The target is a NUDIX hydrolase from a Methanomicrobiales archaeon: MIPGEVPMIPAARSRPVEYEARNILASGGYHASRFSGLCSPVNVVGFNTRDLLLVQVRRARKPPGSITEINARFRTDLDSLRKIGGPRYCRKELWLYNLQEGWRSFEVFPGGVMELPEPRTGGRWP

The starting binder is a nanobody, numbered sequentially along its chain: QVQLVESGGGLVQAEGSLRLSCLVSGDISSITDAGWYRQAPGKQREFVARINFDDDTLYADSVRGRFTISKDNSKKTLYLQMGSLQPEDTAVYYCRLFRSPKYWGQGTQVTVSS

In silico complex, binder last:
Amino acid sequence: MIPGEVPMIPAARSRPVEYEARNILASGGYHASRFSGLCSPVNVVGFNTRDLLLVQVRRARKPPGSITEINARFRTDLDSLRKIGGPRYCRKELWLYNLQEGWRSFEVFPGGVMELPEPRTGGRWP
Amino acid sequence: QVQLVESGGGLVQAEGSLRLSCLVSGDISSITDAGWYRQAPGKQREFVARINFDDDTLYADSVRGRFTISKDNSKKTLYLQMGSLQPEDTAVYYCRLFRSPKYWGQGTQVTVSS
Repeated sequence: MIPGEVPMIPAARSRPVEYEARNILASGGYHASRFSGLCSPVNVVGFNTRDLLLVQVRRARKPPGSITEINARFRTDLDSLRKIGGPRYCRKELWLYNLQEGWRSFEVFPGGVMELPEPRTGGRWP
Repeated sequence: QVQLVESGGGLVQAEGSLRLSCLVSGDISSITDAGWYRQAPGKQREFVARINFDDDTLYADSVRGRFTISKDNSKKTLYLQMGSLQPEDTAVYYCRLFRSPKYWGQGTQVTVSS
């Protein structure tokens, strides 16, 4: 166990959050499909005429902390997502859900993550 | 587009009960993340209760134990069961979906007489 790690939701409870993410993309005009594989770094794929989105979806019991904590806690998963090649319009995103704050969304880059200023999810709960 | 219509408000005596309903219509297959807010005269809108896609709930401290949020996706309806009502619960109650874009209802008045 990594020190300071935010508790992870068991795989069975992660399925509803993946379905919700897929539904959010579909309602936003994407053709969206959920991946059911246990080892895939991508949980939802969505595309339209402009974008190809590879989305990693995670649920946490506590609100996630700093960007440093996110990078450390999800290092292996994020690195696996980063290794997937694609065209220039391919974008890689991490969506984190927490009951108290709702969704936080990040674009994933080779050197880090950046929180999206206009998330597709409606953002944090007020 | 999505519309939210609140109903079930009205005048009730202290210690009484009411059930609010929020009918959701339009381009939405189900209610997933949703909640209730209220606004008393001269005050800012405040959080009351929320429910998510796993039916996990969260309540404001002022209503915990007295109010119960629920949803019925066969009817696309969000509910707020309000018990042990006090004059301080007098407000316009609004339902909300936690999605982009944000959707709010028009509100339903609840008045609790002493």

Every structure and change in binding described here comes from computation, and none has been measured.

Would R50I+F53W count as affinity-maturing? In the binder's CDR2, Arg50 rests on the target's Trp125, and Phe53 on its Pro16, Val17, Glu20 and Tyr97. No, predicted affinity erodes sharply, and the starting design remains the baseline. The variant finds no reliable pose. Losing arginine's reach and polar tip may be the cause, but this round cannot separate the swaps.

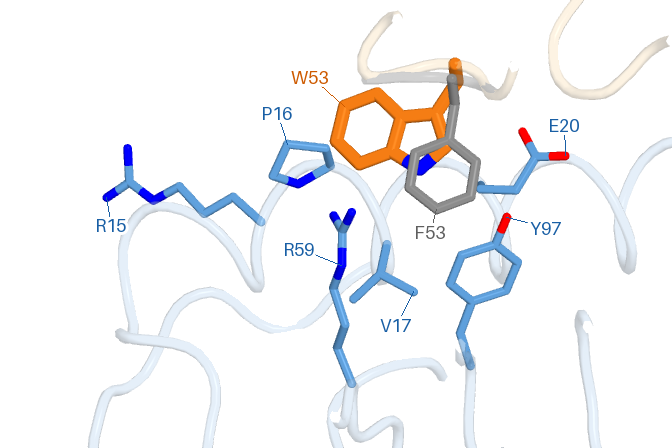
F53W laid onto the earlier pose, with the old side chain gray, the new one orange and target residues, including Val17, Glu20 and Tyr97, blue. Dashes in these pictures mark polar contacts in a single prediction; the description keeps to bonds found in a majority of the models.

Does the binder attach better after R99L? Arg99, in CDR3, hydrogen-bonds to Ser27 on a target helix. No, it is predicted to attach far less well, and the swap is dropped. No dependable pose emerges, perhaps because a greasy, branched side chain suits this partly polar spot poorly.

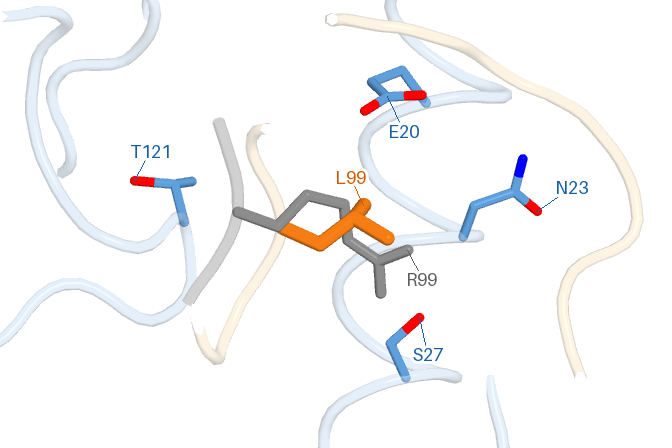
R99L with the target's Glu20, Asn23, Ser27 and Thr121.

Is T32S favourable or unfavourable? Thr32, in CDR1, both hydrogen-bonds to and leans on the target's Glu20. Neither; it looks neutral in the prediction, so threonine stays. Serine keeps the hydrogen bond and gives up the packing, suggesting that threonine's methyl group adds little in this design.

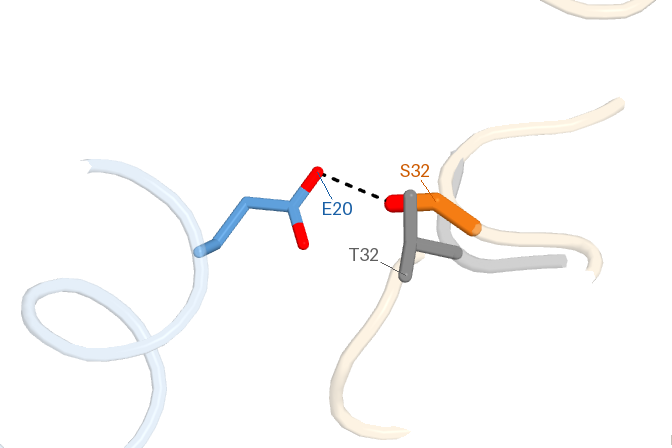
T32S beside the target's Glu20.

Would F98H mature affinity? Phe98, in CDR3, lies against Trp125 in a target loop. Yes, predicted affinity improves, and this becomes the baseline. His98 still meets Trp125 and adds a hydrogen bond to the backbone of the target's Gly123, while the binder's Arg99 now packs against the target's Ile24. Histidine probably helps by combining a flat ring with nitrogens that can pair with exposed backbone.

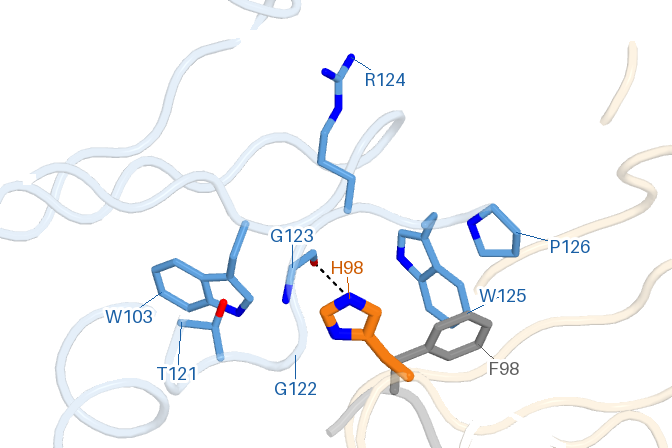
F98H with the target's Trp103 and residues Thr121 to Pro126.

After S30G+F53W, does the binder hold on better? Ser30, in CDR1, has no lasting target contact, and Phe53 sits against the target's Pro16, Val17, Glu20 and Tyr97. Yes, it is predicted to attach better, and both swaps join the baseline. Gly30 grazes the target's Asn23, Ile24 and Ser27. Trp53 hydrogen-bonds with the target's Arg15 backbone and covers its Arg15, Val17, Glu20, Arg59 and Tyr97.

Nearby, the binder's Thr32 trades its hydrogen bond with the target's Glu20 for bonding and packing with its Trp103. The binder's Asp33 gains packing on the target's Tyr97, while framework Tyr37 loses it on the target's Pro126. The larger ring and a more flexible CDR1 could both contribute. Since Trp53 is tolerated here, R50I becomes the likelier culprit in the first round.

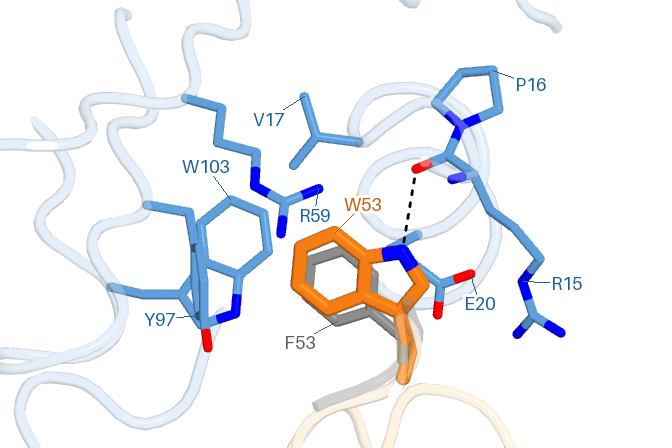
F53W among the target's Arg15, Val17, Glu20, Arg59, Tyr97 and Trp103.

Does A34I favour binding? Ala34, in CDR1, only brushes the target's Trp125. It is strongly unfavourable in the prediction and is discarded. The binder has no convincing pose. This position probably points into the nanobody's core, where isoleucine's bulk could distort the binding surface.

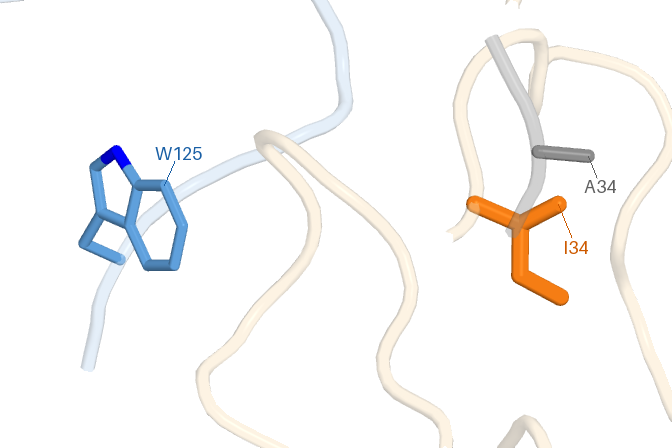
A34I near the target's Trp125.

Is R96S+R99G an affinity-maturing pair? In CDR3, Arg96 packs against the target's Pro126 and Arg99 hydrogen-bonds to its Ser27. No, predicted affinity stays flat, and the baseline stands. Neither new residue keeps a regular target contact. Both arginines therefore seem dispensable, although a gain from one swap could mask a loss from the other.

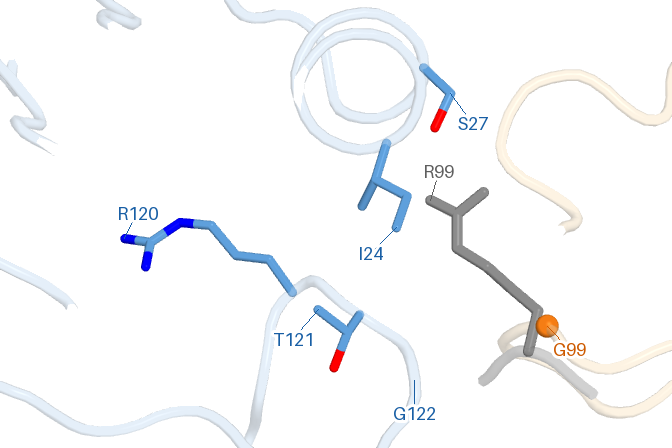
R99G with the target's Ile24, Ser27, Arg120, Thr121 and Gly122.

Does R99N leave the binder better attached? The baseline's Arg99 still has its hydrogen bond to the target's Ser27. Yes, it is predicted to attach better, and Asn99 is carried forward. Asparagine only skims the target's Thr121 and Gly122, so direct contacts do not explain the gain. A short, neutral, polar side chain may sit more comfortably near the target's Arg120 than either another positive charge or leucine.

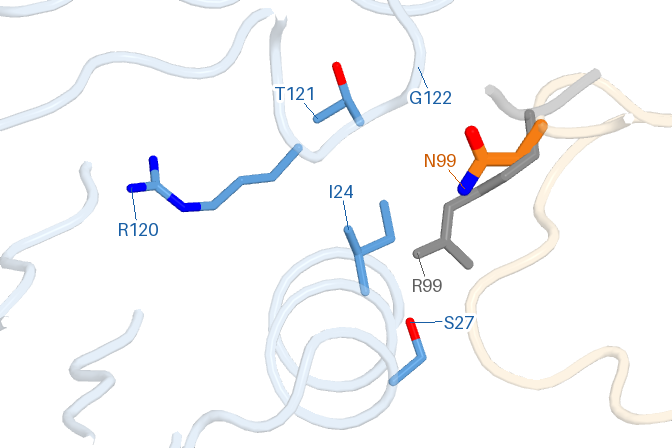
R99N with the target's Ile24, Ser27, Arg120, Thr121 and Gly122.

Is D56M+L97V favourable or unfavourable? Asp56, in CDR2, forms a salt bridge with the target's Arg59 and packs against its Leu99, while Leu97, in CDR3, just reaches its Trp125. Very unfavourable, by the prediction, so neither swap is kept. Met56 retains the packing but cannot make the salt bridge, and Val97 touches as lightly as leucine did. The lost charge pair is the plausible cause, though valine could also disturb CDR3.

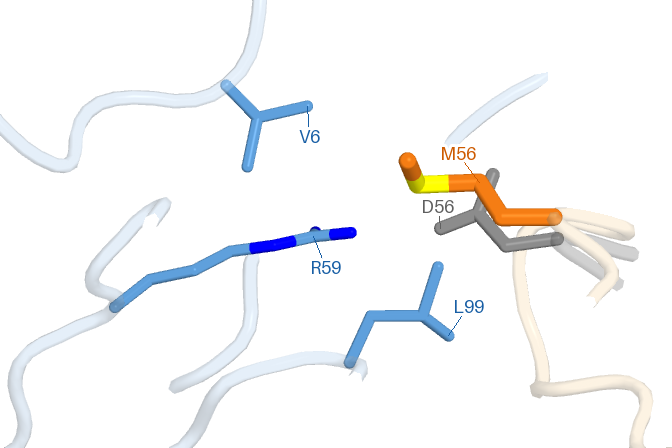
D56M with the target's Val6, Arg59 and Leu99.

Would T32F+R50F mature affinity? Thr32 nestles among the target's Glu20, Ile24 and Trp103, hydrogen-bonding to the last. Arg50 now bonds to the backbone of the target's Leu99 and Gln100 as well as resting on its Trp125. No, predicted affinity falls steeply, and the baseline holds. There is no trustworthy pose. Phenylalanine can supply none of those side-chain hydrogen bonds and may crowd position 32, so either swap could be responsible.

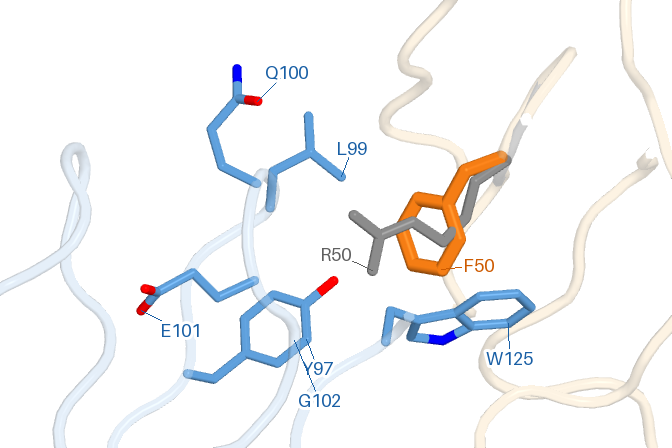
R50F laid onto the earlier pose, with the target's Leu99, Gln100 and Trp125.

Does the binder attach better with I31N? Ile31, in CDR1, makes only glancing contact with the target's Glu20. No, it is predicted to attach much less well, and isoleucine stays. Asn31 has no stable target contact. The binder's Trp53 loses its packing on the target's Arg59, and its Asp54 loses a hydrogen bond to the target's Ser14. In exchange, the binder's Asn52 meets the target's Leu99, and His98 bonds to the target's Gly123 backbone. These shifts suggest that isoleucine supports the binding loops from within.

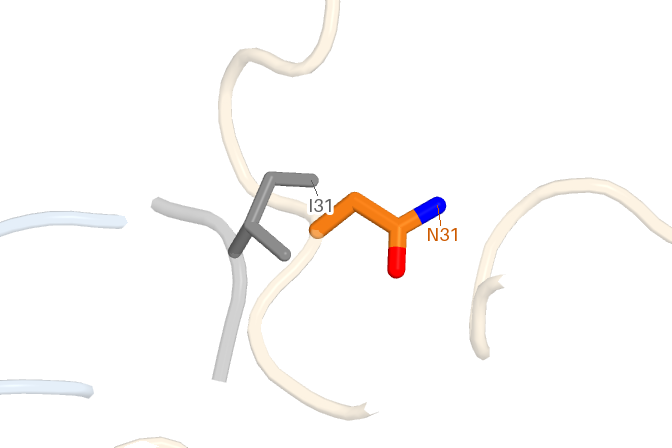
I31N, with no target residue close enough to be drawn.

Is S29D favourable for binding? Ser29, in CDR1, lightly touches the target's Ser27. It is predicted to be highly unfavourable and is set aside. No reliable pose is found, which so faint a contact does not explain. The added negative charge may unsettle the loop or its approach to the target's helix.

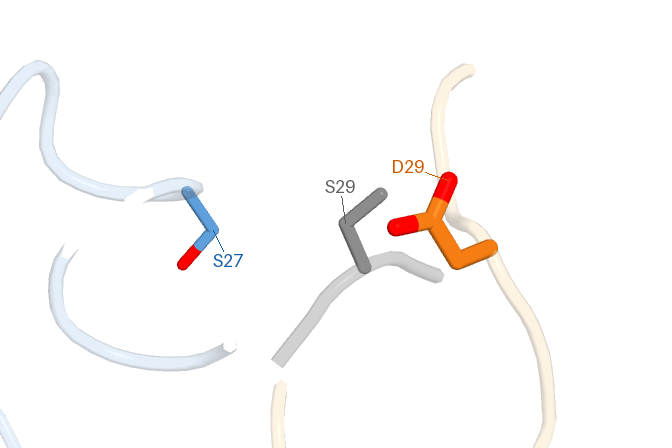
S29D laid onto the earlier pose beside the target's Ser27.

Would G35I+D56S count as affinity-maturing? Gly35, at the end of CDR1, grazes the target's Trp125, and Asp56 pairs with its Arg59 and leans on its Leu99. No, predicted affinity erodes badly, and both swaps are dropped. The variant has no dependable pose. Isoleucine may take up room that the target's tryptophan needs, while serine forfeits the salt bridge; their effects cannot be told apart.

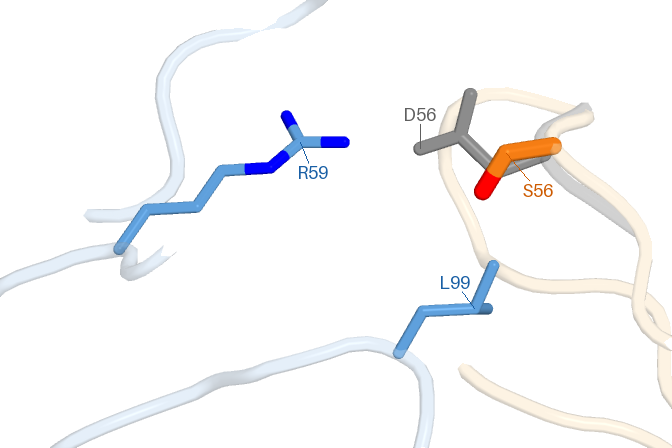
D56S laid onto the earlier pose, with the target's Arg59 and Leu99.

Does H98F+N99L make the binder attach better? In the baseline, His98 hydrogen-bonds to the target's Thr121 backbone and lies on its Trp125, while Asn99 skims its Thr121 and Gly122. No, predicted attachment is far weaker, and the baseline is unchanged. Phe98 keeps the ring contact without the hydrogen bond, and Leu99 packs against the target's Ile24. The binder's Tyr37 and Arg96 lose their packing on the target's Trp125, and its Asp54 loses a bond to the target's Arg15 backbone. Together with the earlier single swaps, this suggests that polar groups serve these positions better than extra hydrophobic surface.

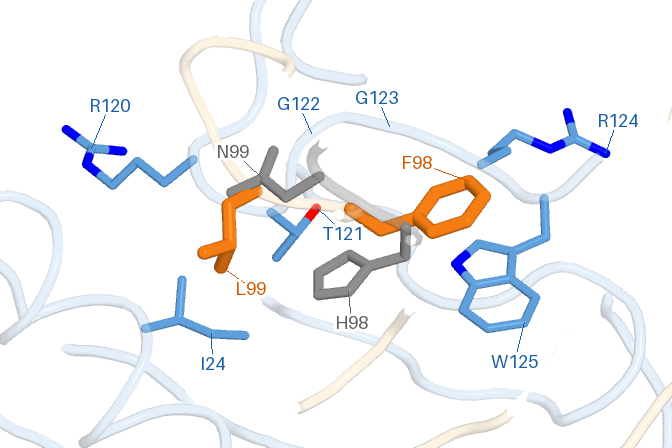
H98F+N99L with the target's Ile24 and residues Arg120 to Trp125.

Is W53K favourable or unfavourable? Trp53 spans the target's Arg15, Val17, Glu20, Arg59 and Tyr97 and bonds to the Arg15 backbone. Strongly unfavourable in the prediction, so tryptophan remains. No convincing pose survives. Lysine probably cannot replace the broad ring, and although it might pair with the glutamate, it brings positive charge close to two target arginines.

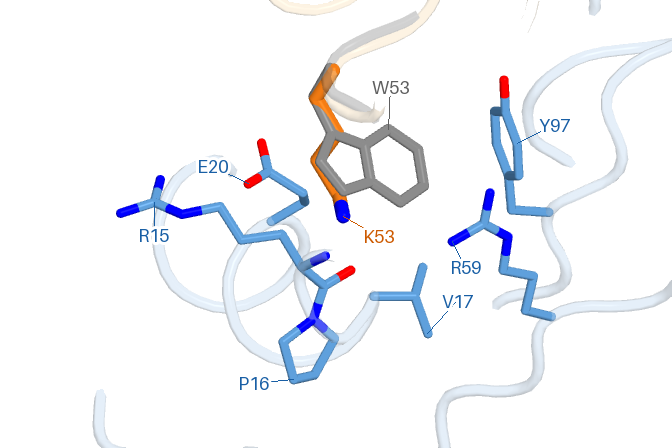
W53K laid onto the earlier pose, with the target's Arg15, Val17, Glu20, Arg59 and Tyr97.

Would T57Q mature affinity? Thr57, in CDR2, has only marginal contact with the target's Leu99. No, predicted affinity stays about level, and the swap is not adopted. Gln57 makes the same faint contact, so the side chain probably points away from the interface.

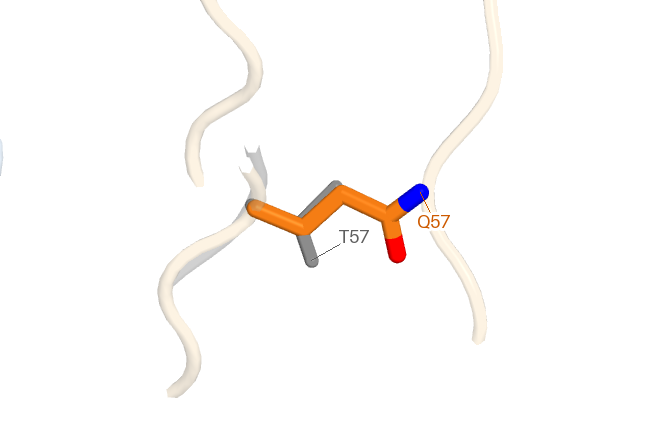
T57Q, with no target residue near enough to be drawn.

After R50M, does the binder attach better? Arg50 bonds to the backbone of the target's Leu99 and Gln100 and rests on its Trp125. No, it is predicted to attach far less well, and arginine stays. The variant lacks a reliable pose. Methionine is long and flexible but has no charged, hydrogen-donating tip. This single swap suggests that the tip is essential, in line with the pairs containing isoleucine or phenylalanine here.

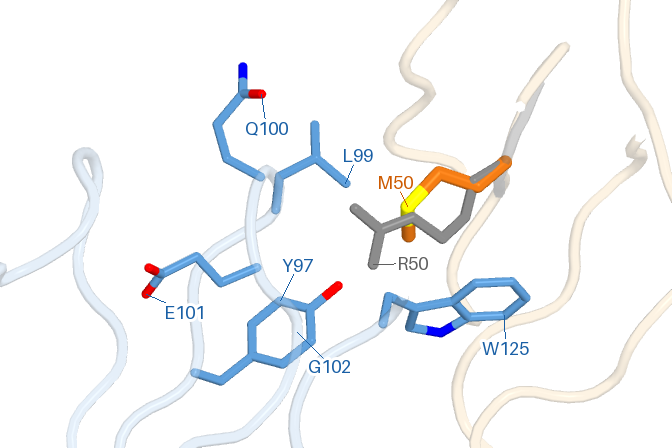
R50M laid onto the earlier pose, with the target's Leu99, Gln100 and Trp125.

Does D56E favour binding? Asp56 makes its salt bridge to the target's Arg59 and packs against its Leu99. It looks neutral in the prediction, and aspartate is retained. Glu56 preserves both contacts, though the binder's Asp54 loses its hydrogen bond to the target's Ser14. Set beside the pairs containing methionine or serine, this suggests that charge matters more here than length.

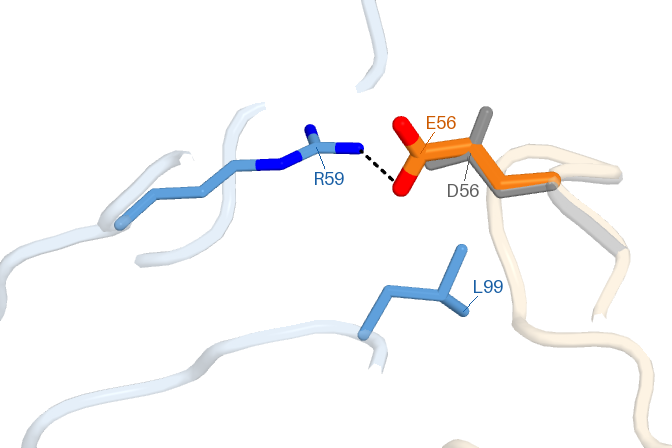
D56E with the target's Arg59 and Leu99.

The best design overall carries S30G+F53W+F98H+R99N. It is predicted to bind far better than the start, with a confidently modelled interface: QVQLVESGGGLVQAEGSLRLSCLVSGDISGITDAGWYRQAPGKQREFVARINWDDDTLYADSVRGRFTISKDNSKKTLYLQMGSLQPEDTAVYYCRLHNSPKYWGQGTQVTVSS

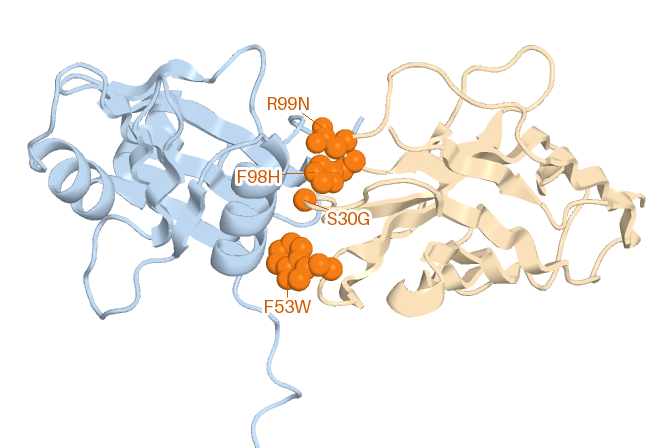
The final complex, with the target pale blue, the binder pale orange and side chains that differ from the start as orange spheres.

So what does this target want from a binder? In CDR2, the predictions favour arginine at 50, bridging the target's Leu99 and Gln100 backbone and its Trp125. They favour a broad aromatic at 53, with tryptophan accompanied by Gly30, and an acid at 56 facing the target's Arg59. In CDR3, they favour histidine at 98, which joins ring packing to a backbone hydrogen bond, and a short polar residue such as asparagine at 99. A small hydroxyl-bearing side chain suits 32, and isoleucine seems to support the loops at 31.

The binder's Asp33, Tyr37, Asn52, Asp54 and Leu58 also carry the modelled interface but are never varied. The predictions argue against hydrophobic replacements at 50, leucine at 99, lysine at 53, aspartate at 29, asparagine at 31 and bulk at 34. On the weaker evidence of paired swaps, they also discourage bulk at 32 or 35 and losing the charge at 56.